The target is a DUF1902 domain-containing protein from Bacillota. Its site is a surface of strands and loops, where aromatic side chains lie among many acidic ones, and the binder is a nanobody.

Target sequence: MKKIKIFLDYQCCPLWAYDEEGELICNELIDELKNETEIEEILDDIQNTYDSLFVDNDIYFEYQGFENEEEKDAFLRKISRVIDLIQLKVGGIYIVENKVNV

Starting nanobody: QVQLVESGGGMVQPGGSLRLSCAASGFPLGRHPMSWVRRAPGKGPEWVSTIFTPNGDTDYADSVKGRFTISRDNAKNTLYLQMNSLKPEDTALYYCAKFVPYRGLEPEYWGQGTQVTVSS

The two are predicted to dock like this:
Amino acid sequence: MKKIKIFLDYQCCPLWAYDEEGELICNELIDELKNETEIEEILDDIQNTYDSLFVDNDIYFEYQGFENEEEKDAFLRKISRVIDLIQLKVGGIYIVENKVNV
Amino acid sequence: QVQLVESGGGMVQPGGSLRLSCAASGFPLGRHPMSWVRRAPGKGPEWVSTIFTPNGDTDYADSVKGRFTISRDNAKNTLYLQMNSLKPEDTALYYCAKFVPYRGLEPEYWGQGTQVTVSS
Repeated sequence: MKKIKIFLDYQCCPLWAYDEEGELICNELIDELKNETEIEEILDDIQNTYDSLFVDNDIYFEYQGFENEEEKDAFLRKISRVIDLIQLKVGGIYIVENKVNV
Repeated sequence: QVQLVESGGGMVQPGGSLRLSCAASGFPLGRHPMSWVRRAPGKGPEWVSTIFTPNGDTDYADSVKGRFTISRDNAKNTLYLQMNSLKPEDTALYYCAKFVPYRGLEPEYWGQGTQVTVSS
């Protein structure tokens, strides 16, 4: 089966798609999900939230992380929710893995 | 403007090793995911490996896992690919890329490539 990994990198979509040979094929909303507005909105919010954890200016590039555990826990619940929605829509075609580490 | 220049390719016997380099200019290499992509004769682009930010996590195509190691030196703005236990099927033109999805690879994000030829 094809694979979706959900993981975070700076200024990247959280969705990383792989083919059956393990080759990375895209880092964007896959065609099978292009009409799924709720999934797209949650992925965008996850990306924006993660990007906000960085200092990125002319002098510094640094991951700061979440200020408190409540914000971190809410973020992780959002990731679990989007994974559930993605699995519901494409779980017969893709194996969906949570690889998030914050 | 972004410029990527690959080097370190050559001819090698099966089982041999090579280390590829990619000198980046026009952007700080350490702030972006960076990838190696290869094109074998008669084939389209094949993703090889990516190094991610900020923690330097790595990922590899199944065909090269355990044999290839991606790394970078942010002070030199240079990406590397250590290739060990080379096989004839590794013969290809190797490009470094500022990370882009496979179908979205743009010419301005990869260099001219460096040829790796594995044959007896």

Every structure and every effect on binding described here comes from computation, not measurement. Residues are numbered sequentially along each chain, not by an antibody scheme. The starting nanobody is the first running best, and mutations are carried forward only where stated.

## Trial 1: Position 31

What happens when R31Q removes a positive charge from CDR1?

The mutation is predicted to impair binding. The binder's Arg31 forms a salt bridge with target Asp56, hydrogen-bonds to the backbone of Asn57 and rests against Phe61. Glutamine is shorter and cannot form the salt bridge, a plausible cause, though the variant cannot be placed reliably on the target.

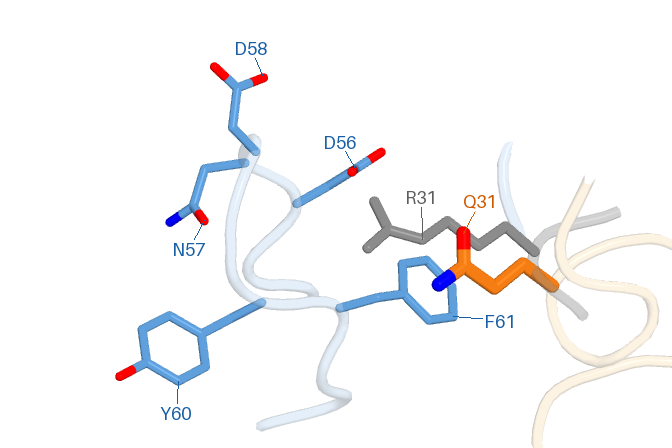
R31Q, with the old side chain in gray, the new one in orange, and target residues including Asp56, Asn57 and Phe61 in blue. Only one of the repeated predictions is pictured each time, with dashes for its possible hydrogen bonds; the text counts only contacts that most of the models share.

## Trial 2: Two arginines

How does R31Y+R103D fare, replacing arginines in CDR1 and CDR3?

It comes out behind in the prediction, with no dependable binding geometry. Tyrosine cannot reproduce Arg31's charge pairing with target Asp56. Binder Arg103 only grazes target Glu28, but an aspartate there could be repelled. Either mutation may be responsible.

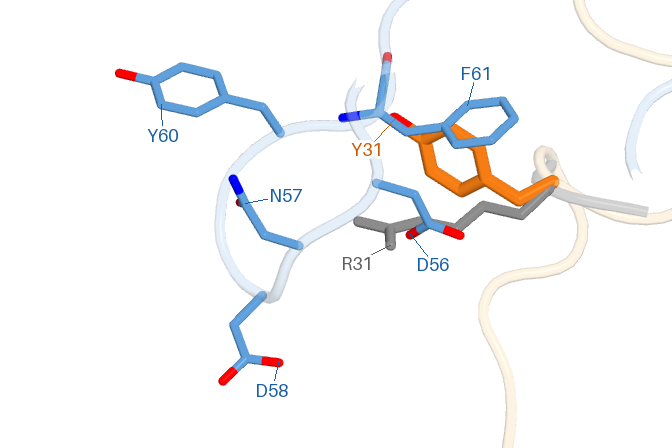
R31Y near target Asp56 and Phe61, with the variant overlaid on the earlier pose.

## Trial 3: Positions 53 and 103

What does T53V+R103G do, removing a CDR2 hydroxyl and a CDR3 side chain?

The modelled interaction gets weaker. Binder Thr53 hydrogen-bonds to target Asp9 through both backbone and side chain, and valine, though similar in shape, cannot make the side-chain bond. Glycine removes a positive charge near target Glu28. With the variant's placement uncertain, both explanations are inferences.

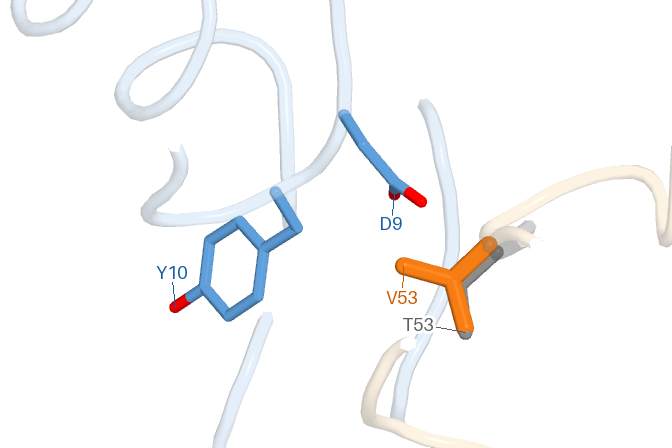
T53V beside target Asp9 and Tyr10, with the variant overlaid on the earlier pose.

## Trial 4: Positions 52 and 59

How does CDR2 respond to F52K+D59W?

This pair comes out behind in the prediction. Binder Phe52 lies against target Phe7, Asp9 and Trp16, while binder Asp59 makes a salt bridge to Lys5 and a hydrogen bond to Tyr18. No trustworthy complex emerges, but lysine lacks the flat ring and tryptophan the negative charge, so both pairings probably suffer.

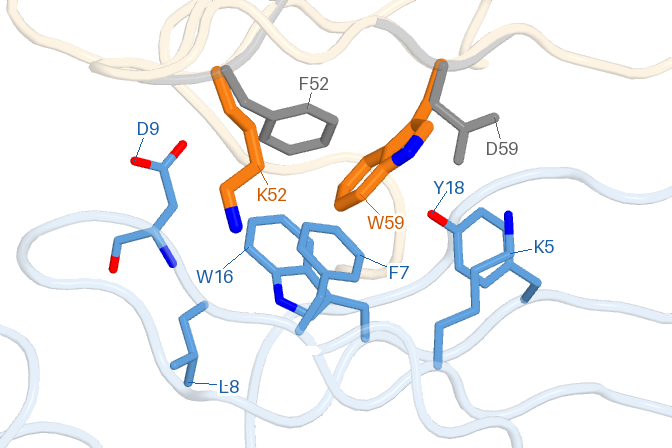
F52K+D59W overlaid on the earlier pose, among target Lys5, Phe7, Trp16 and Tyr18.

## Trial 5: Two phenylalanines

What follows from F52S+F99Y, in CDR2 and CDR3?

Binding is predicted to suffer, and the variant's position is unresolved. Serine is probably too small and polar to cover target Phe7 and Trp16 as Phe52 does. Tyrosine adds a hydroxyl to the binder ring that meets target Trp16 and Asn27, and this trial cannot separate the two effects.

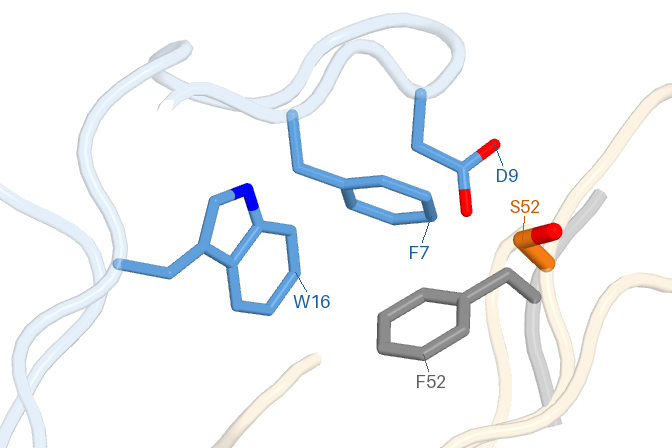
F52S with target Phe7, Asp9 and Trp16.

## Trial 6: Positions 99 and 101

What if that tyrosine comes with another CDR3 mutation, as F99Y+P101M?

The prediction is about level, so the running best stays. Binder Tyr99 leaves target Trp16 and Asn27 and only brushes Gln11. Met101 finds no steady partner where proline skimmed target Asn27, and binder Pro33 gains contact with Asp9. Tolerance of tyrosine here suggests that F52S is the costlier mutation in trial 5.

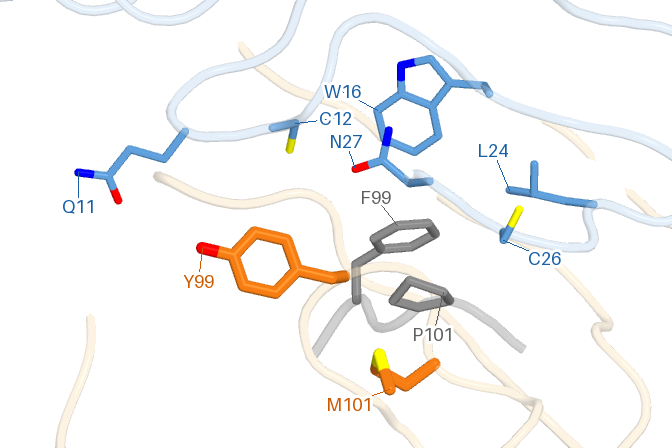
F99Y+P101M near target Gln11, Trp16 and Asn27.

## Trial 7: Two prolines

What is the effect of P33M+P101G, in CDR1 and CDR3?

The modelled interaction weakens. Binder Pro33 sits against target Cys12, whereas Pro101 hardly reaches Asn27. Proline restrains the backbone, so losing two may loosen the loops, or methionine may fit poorly by Cys12. There is no reliable pose to decide between these ideas.

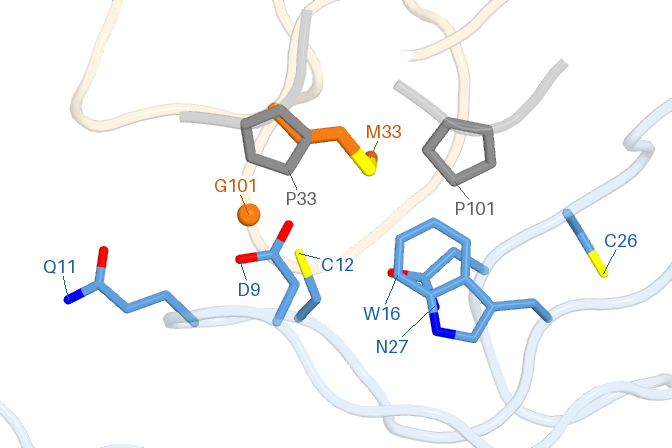
P33M+P101G overlaid on the earlier pose, near target Cys12, Trp16 and Asn27.

## Trial 8: Positions 31 and 52

How does R31M+F52R fare, shifting a positive charge from CDR1 to CDR2?

It is predicted to impair binding, and its arrangement on the target is unclear. Methionine might still lean on target Phe61 but cannot form a salt bridge with Asp56. Arginine could in principle pair with target Asp9, yet may be a poor substitute for a ring against Phe7 and Trp16.

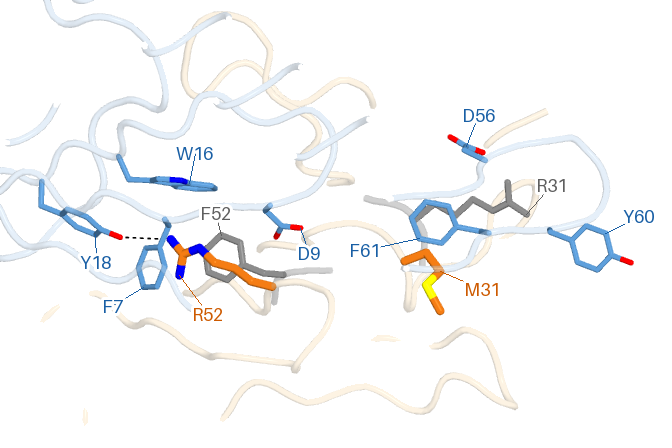
R31M+F52R with target Phe7, Asp9, Trp16, Asp56 and Phe61.

## Trial 9: Position 54

What does P54M alone do in CDR2?

It is predicted to improve binding and joins the running best. Binder Met54 touches the same target residues as proline, Phe54 and Tyr63, while binder Phe52 loses its contact with Asp9. The gain therefore does not come from an obvious new partner. A longer, flexible hydrophobic side chain may fit the rings better, or releasing proline's restraint may help the loop settle.

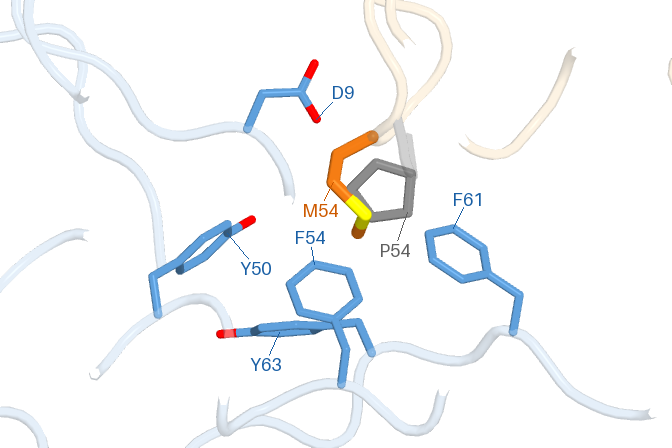
P54M among target Tyr50, Phe54, Phe61 and Tyr63.

## Trial 10: Positions 50 and 99

With Met54 in place, what comes of T50V+F99R, in CDR2 and CDR3?

The pair comes out ahead in the prediction, and both mutations are carried forward. Val50, like threonine, only grazes target Leu24. Arg99 gives up phenylalanine's packing against target Trp16, Leu24 and Asn27 for a hydrogen bond to the Gln11 backbone. Binder Val100 now covers Trp16 and Leu24, and Phe52 regains target Asp9. Adding a polar bond while keeping that patch covered may explain the gain, though neither mutation is tested alone.

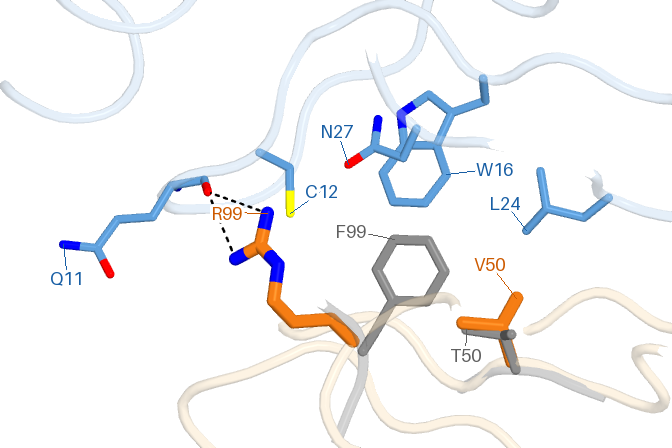
T50V+F99R near target Gln11, Trp16, Leu24 and Asn27.

## Trial 11: Positions 33 and 54

What happens when P33L+M54P removes one proline and restores another?

The modelled interaction gets much weaker. Leu33 reaches target Trp16 as well as Cys12, but binder Pro54 holds only target Phe54, losing Tyr63. Binder Asp59 loses its salt bridge to Lys5, and framework Trp47 its packing against target Glu23. Undoing a favorable mutation probably contributes, and the bulkier leucine may also displace the binder.

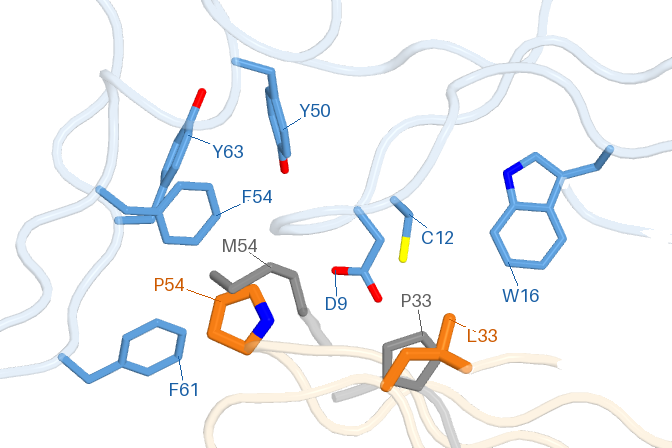
P33L+M54P with target Cys12, Trp16, Phe54 and Tyr63.

## Trial 12: Positions 50 and 102

How does V50W+Y102I fare, adding an aromatic side chain to CDR2 and taking one from CDR3?

It falls far behind in the prediction, with no credible docked arrangement. Binder Val50 scarcely meets target Leu24, but that need not mean there is room for tryptophan. Isoleucine removes the ring lying against target Cys26 and Glu28. Crowding, lost packing or both could be at work.

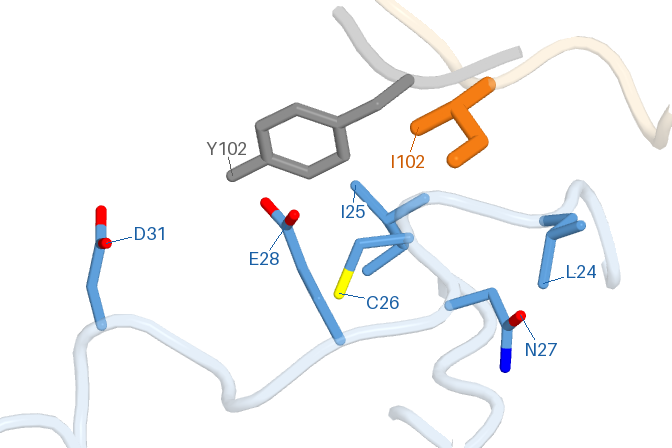
Y102I near target Leu24, Cys26 and Glu28.

## Trial 13: Positions 53 and 100

What do the larger side chains of T53R+V100Y bring?

They are predicted to impair binding severely. Binder Thr53 hydrogen-bonds to target Asp9 and now touches Phe61, while Val100 rests on Trp16 and Leu24. Arginine's charge suits an aspartate, but its length may not suit a place occupied by threonine, and tyrosine may also be too large. The new contacts cannot be assigned with confidence.

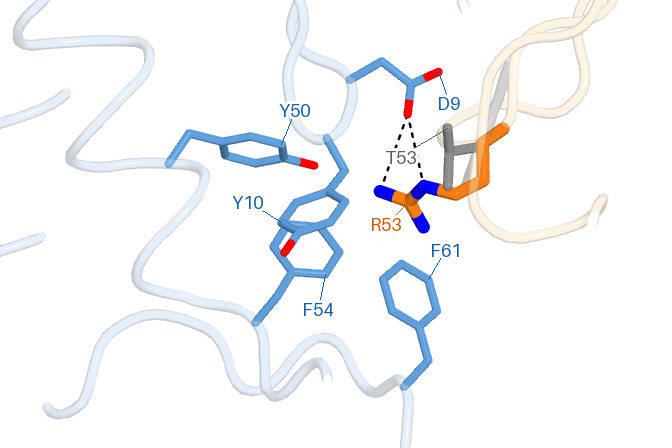
T53R beside target Asp9, Tyr10 and Phe61.

## Trial 14: Positions 57 and 102

What results from D57R+Y102F, reversing a CDR2 charge and deleting a CDR3 hydroxyl?

The variant comes out behind in the prediction. Where Asp57 brushed target Phe7, Arg57 hydrogen-bonds to the backbone of target Lys99. Phe102 keeps target Cys26 but trades Glu28 for Asn27, and binder Val100 slips off Trp16. The new hydrogen bond apparently does not make up for the other changes.

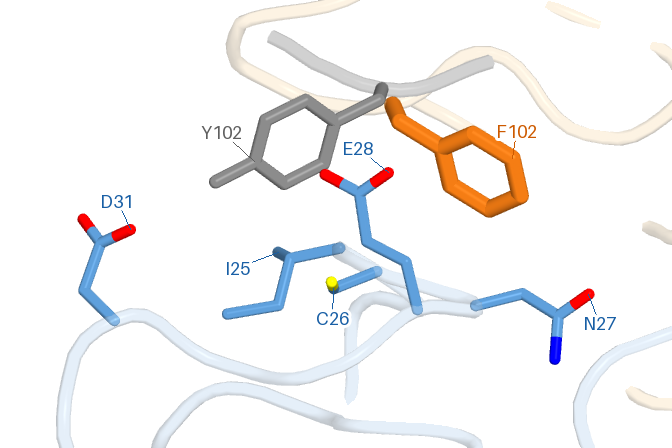
Y102F with target Cys26, Asn27 and Glu28.

## Trial 15: Positions 54 and 99

How do the hydrophobic replacements M54I+R99W compare?

Predicted binding is essentially unchanged, and neither is kept. Binder Ile54 retains target Phe54 but not Tyr63. Trp99 drops the bond to target Gln11 and takes over Trp16 and Leu24 from binder Val100. Elsewhere, binder Asp57 gains target Phe7 and Tyr102 loses Glu28. Gains and losses may cancel, with the Trp16 patch simply covered by a different residue.

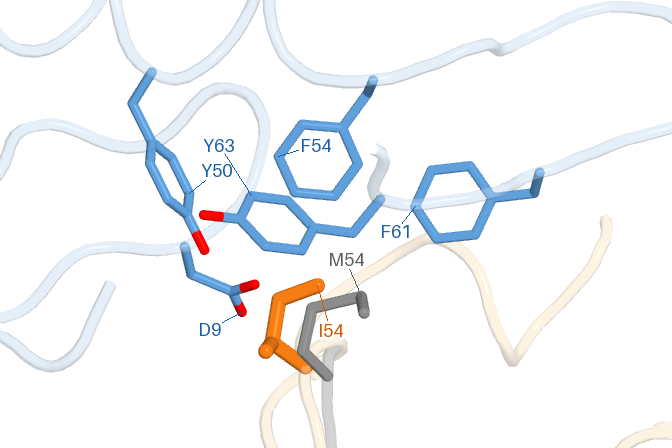
M54I among target Phe54, Phe61 and Tyr63.

## Trial 16: Positions 100 and 103

What does V100G+R103K do to CDR3?

The modelled interaction gets stronger, and both mutations enter the running best. Arg103 had a salt bridge to target Asp31. Lys103 pairs with both Glu28 and Asp31, lies against Cys26 and Glu28, and forms backbone-to-backbone hydrogen bonds with Ile25 and Asn27.

Gly100 gives up valine's contacts with target Trp16 and Leu24. Binder Arg99 loses its bond to Gln11 and Tyr102 its contact with Glu28, while Asp57 gains target Phe7. Glycine's flexibility may let CDR3 align with the target loop, but the credit belongs to the pair.

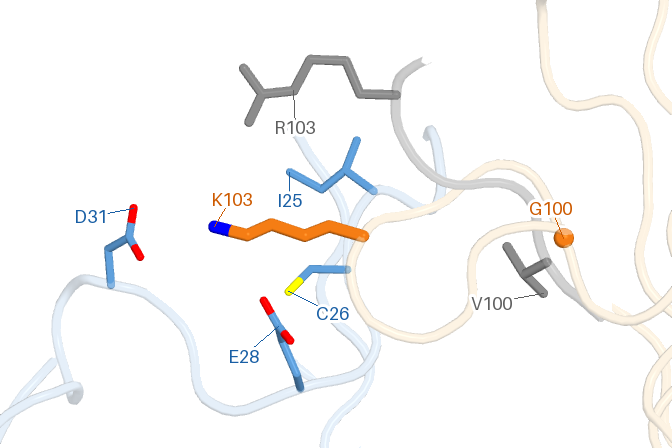
V100G+R103K near target Ile25, Cys26, Glu28 and Asp31, with the old binder overlaid on the new pose.

## Trial 17: Position 33

What is the effect of P33A alone in CDR1?

It comes out far behind in the prediction. Proline sits against target Cys12, whereas alanine only skims Cys12 and Asp9. Binder Arg99 recovers its bond to Gln11, but Asp57 and Asp59 lose their packing against target Phe7 and Tyr18, and Lys103 loses its salt bridge to Glu28. Such scattered changes suggest that proline's shape and rigidity help seat the whole binder.

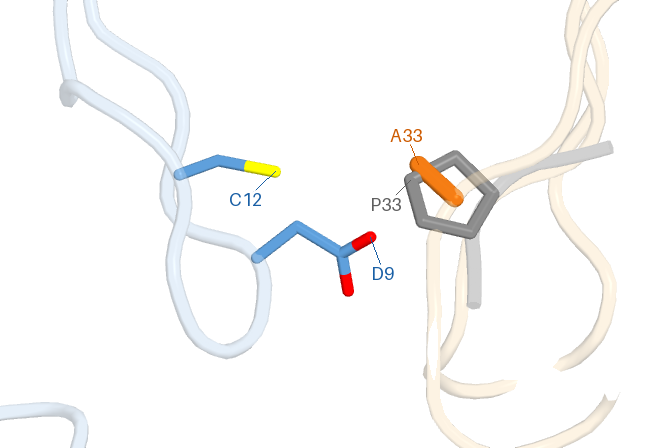
P33A beside target Asp9 and Cys12.

## Trial 18: Positions 53 and 106

How does T53V+E106G fare, in CDR2 and CDR3?

Predicted binding drops sharply. Val53 keeps the backbone hydrogen bond to target Asp9 and touches Asp9, Tyr10 and Phe61, but the side-chain bond is gone. Binder position 106 has no steady target partner before or after, and Lys103 loses its salt bridge to Glu28. Depriving Asp9 of a hydroxyl partner is the likeliest cause, although glycine could act indirectly on CDR3.

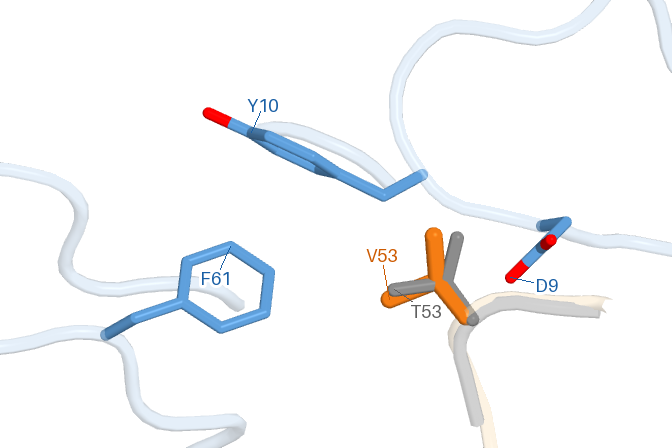
T53V with target Asp9, Tyr10 and Phe61.

## Trial 19: Position 102

What happens when Y102S removes a CDR3 ring?

The modelled interaction stays about the same, and the mutation is not kept. In this running best, Tyr102 lies on target Trp16 and Leu24, whereas serine only brushes Asn27 and Glu28. Binder Lys103 loses its salt bridge to Glu28, while binder Glu46 and Asp62 gain contacts with target Glu23 and Glu21, respectively. These contacts between acids do not readily explain the even result.

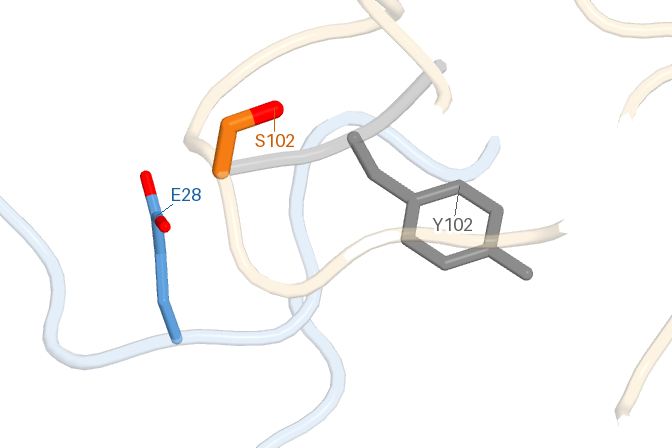
Y102S near target Glu28, with the old binder overlaid on the new pose.

## The overall best

The best design carries T50V+P54M+F99R+V100G+R103K. It comes out far ahead of the starting nanobody in the prediction, and its interface is modelled with moderate confidence.

Final nanobody: QVQLVESGGGMVQPGGSLRLSCAASGFPLGRHPMSWVRRAPGKGPEWVSVIFTMNGDTDYADSVKGRFTISRDNAKNTLYLQMNSLKPEDTALYYCAKRGPYKGLEPEYWGQGTQVTVSS

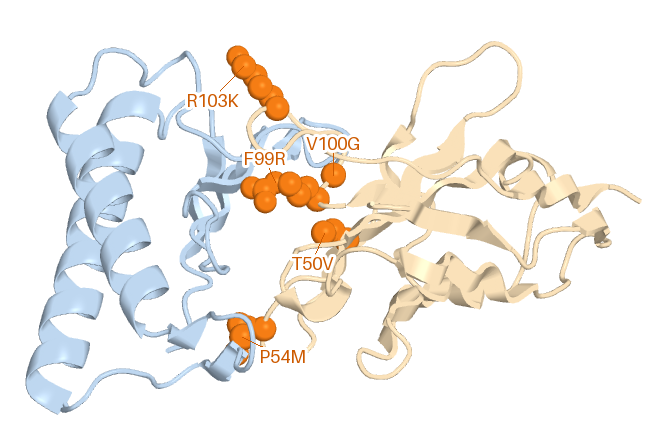
The whole final complex, with the target in pale blue, the binder in pale orange and side chains that differ from the start as orange spheres.

## What this target wants

In CDR1, the predictions favor arginine at 31, facing target Asp56, and proline at 33, against Cys12. In CDR2, they favor an aromatic ring at 52 for target Phe7 and Trp16, a small hydrogen-bond donor at 53 for Asp9, a hydrophobic side chain such as methionine at 54 for Phe54 and Tyr63, and an acid at 59 for Lys5 and Tyr18. Single mutations support the choices at 31, 33 and 54, while the others rest on paired mutations and contacts.

In CDR3, the predictions favor glycine at 100 together with lysine at 103, which meets the target's backbone and its acidic Glu28 and Asp31. Binder Tyr102, Leu105 and framework Trp47 share the hydrophobic surface around target Trp16 and Leu24, although serine is tolerated at 102, and position 99 accepts several large side chains.

The predictions argue against replacing Pro33 or removing the charge at 31, and, less directly, against losing the ring at 52 or the hydroxyl at 53, placing an acid at 103, or adding much bulk at 50, 53 or 100.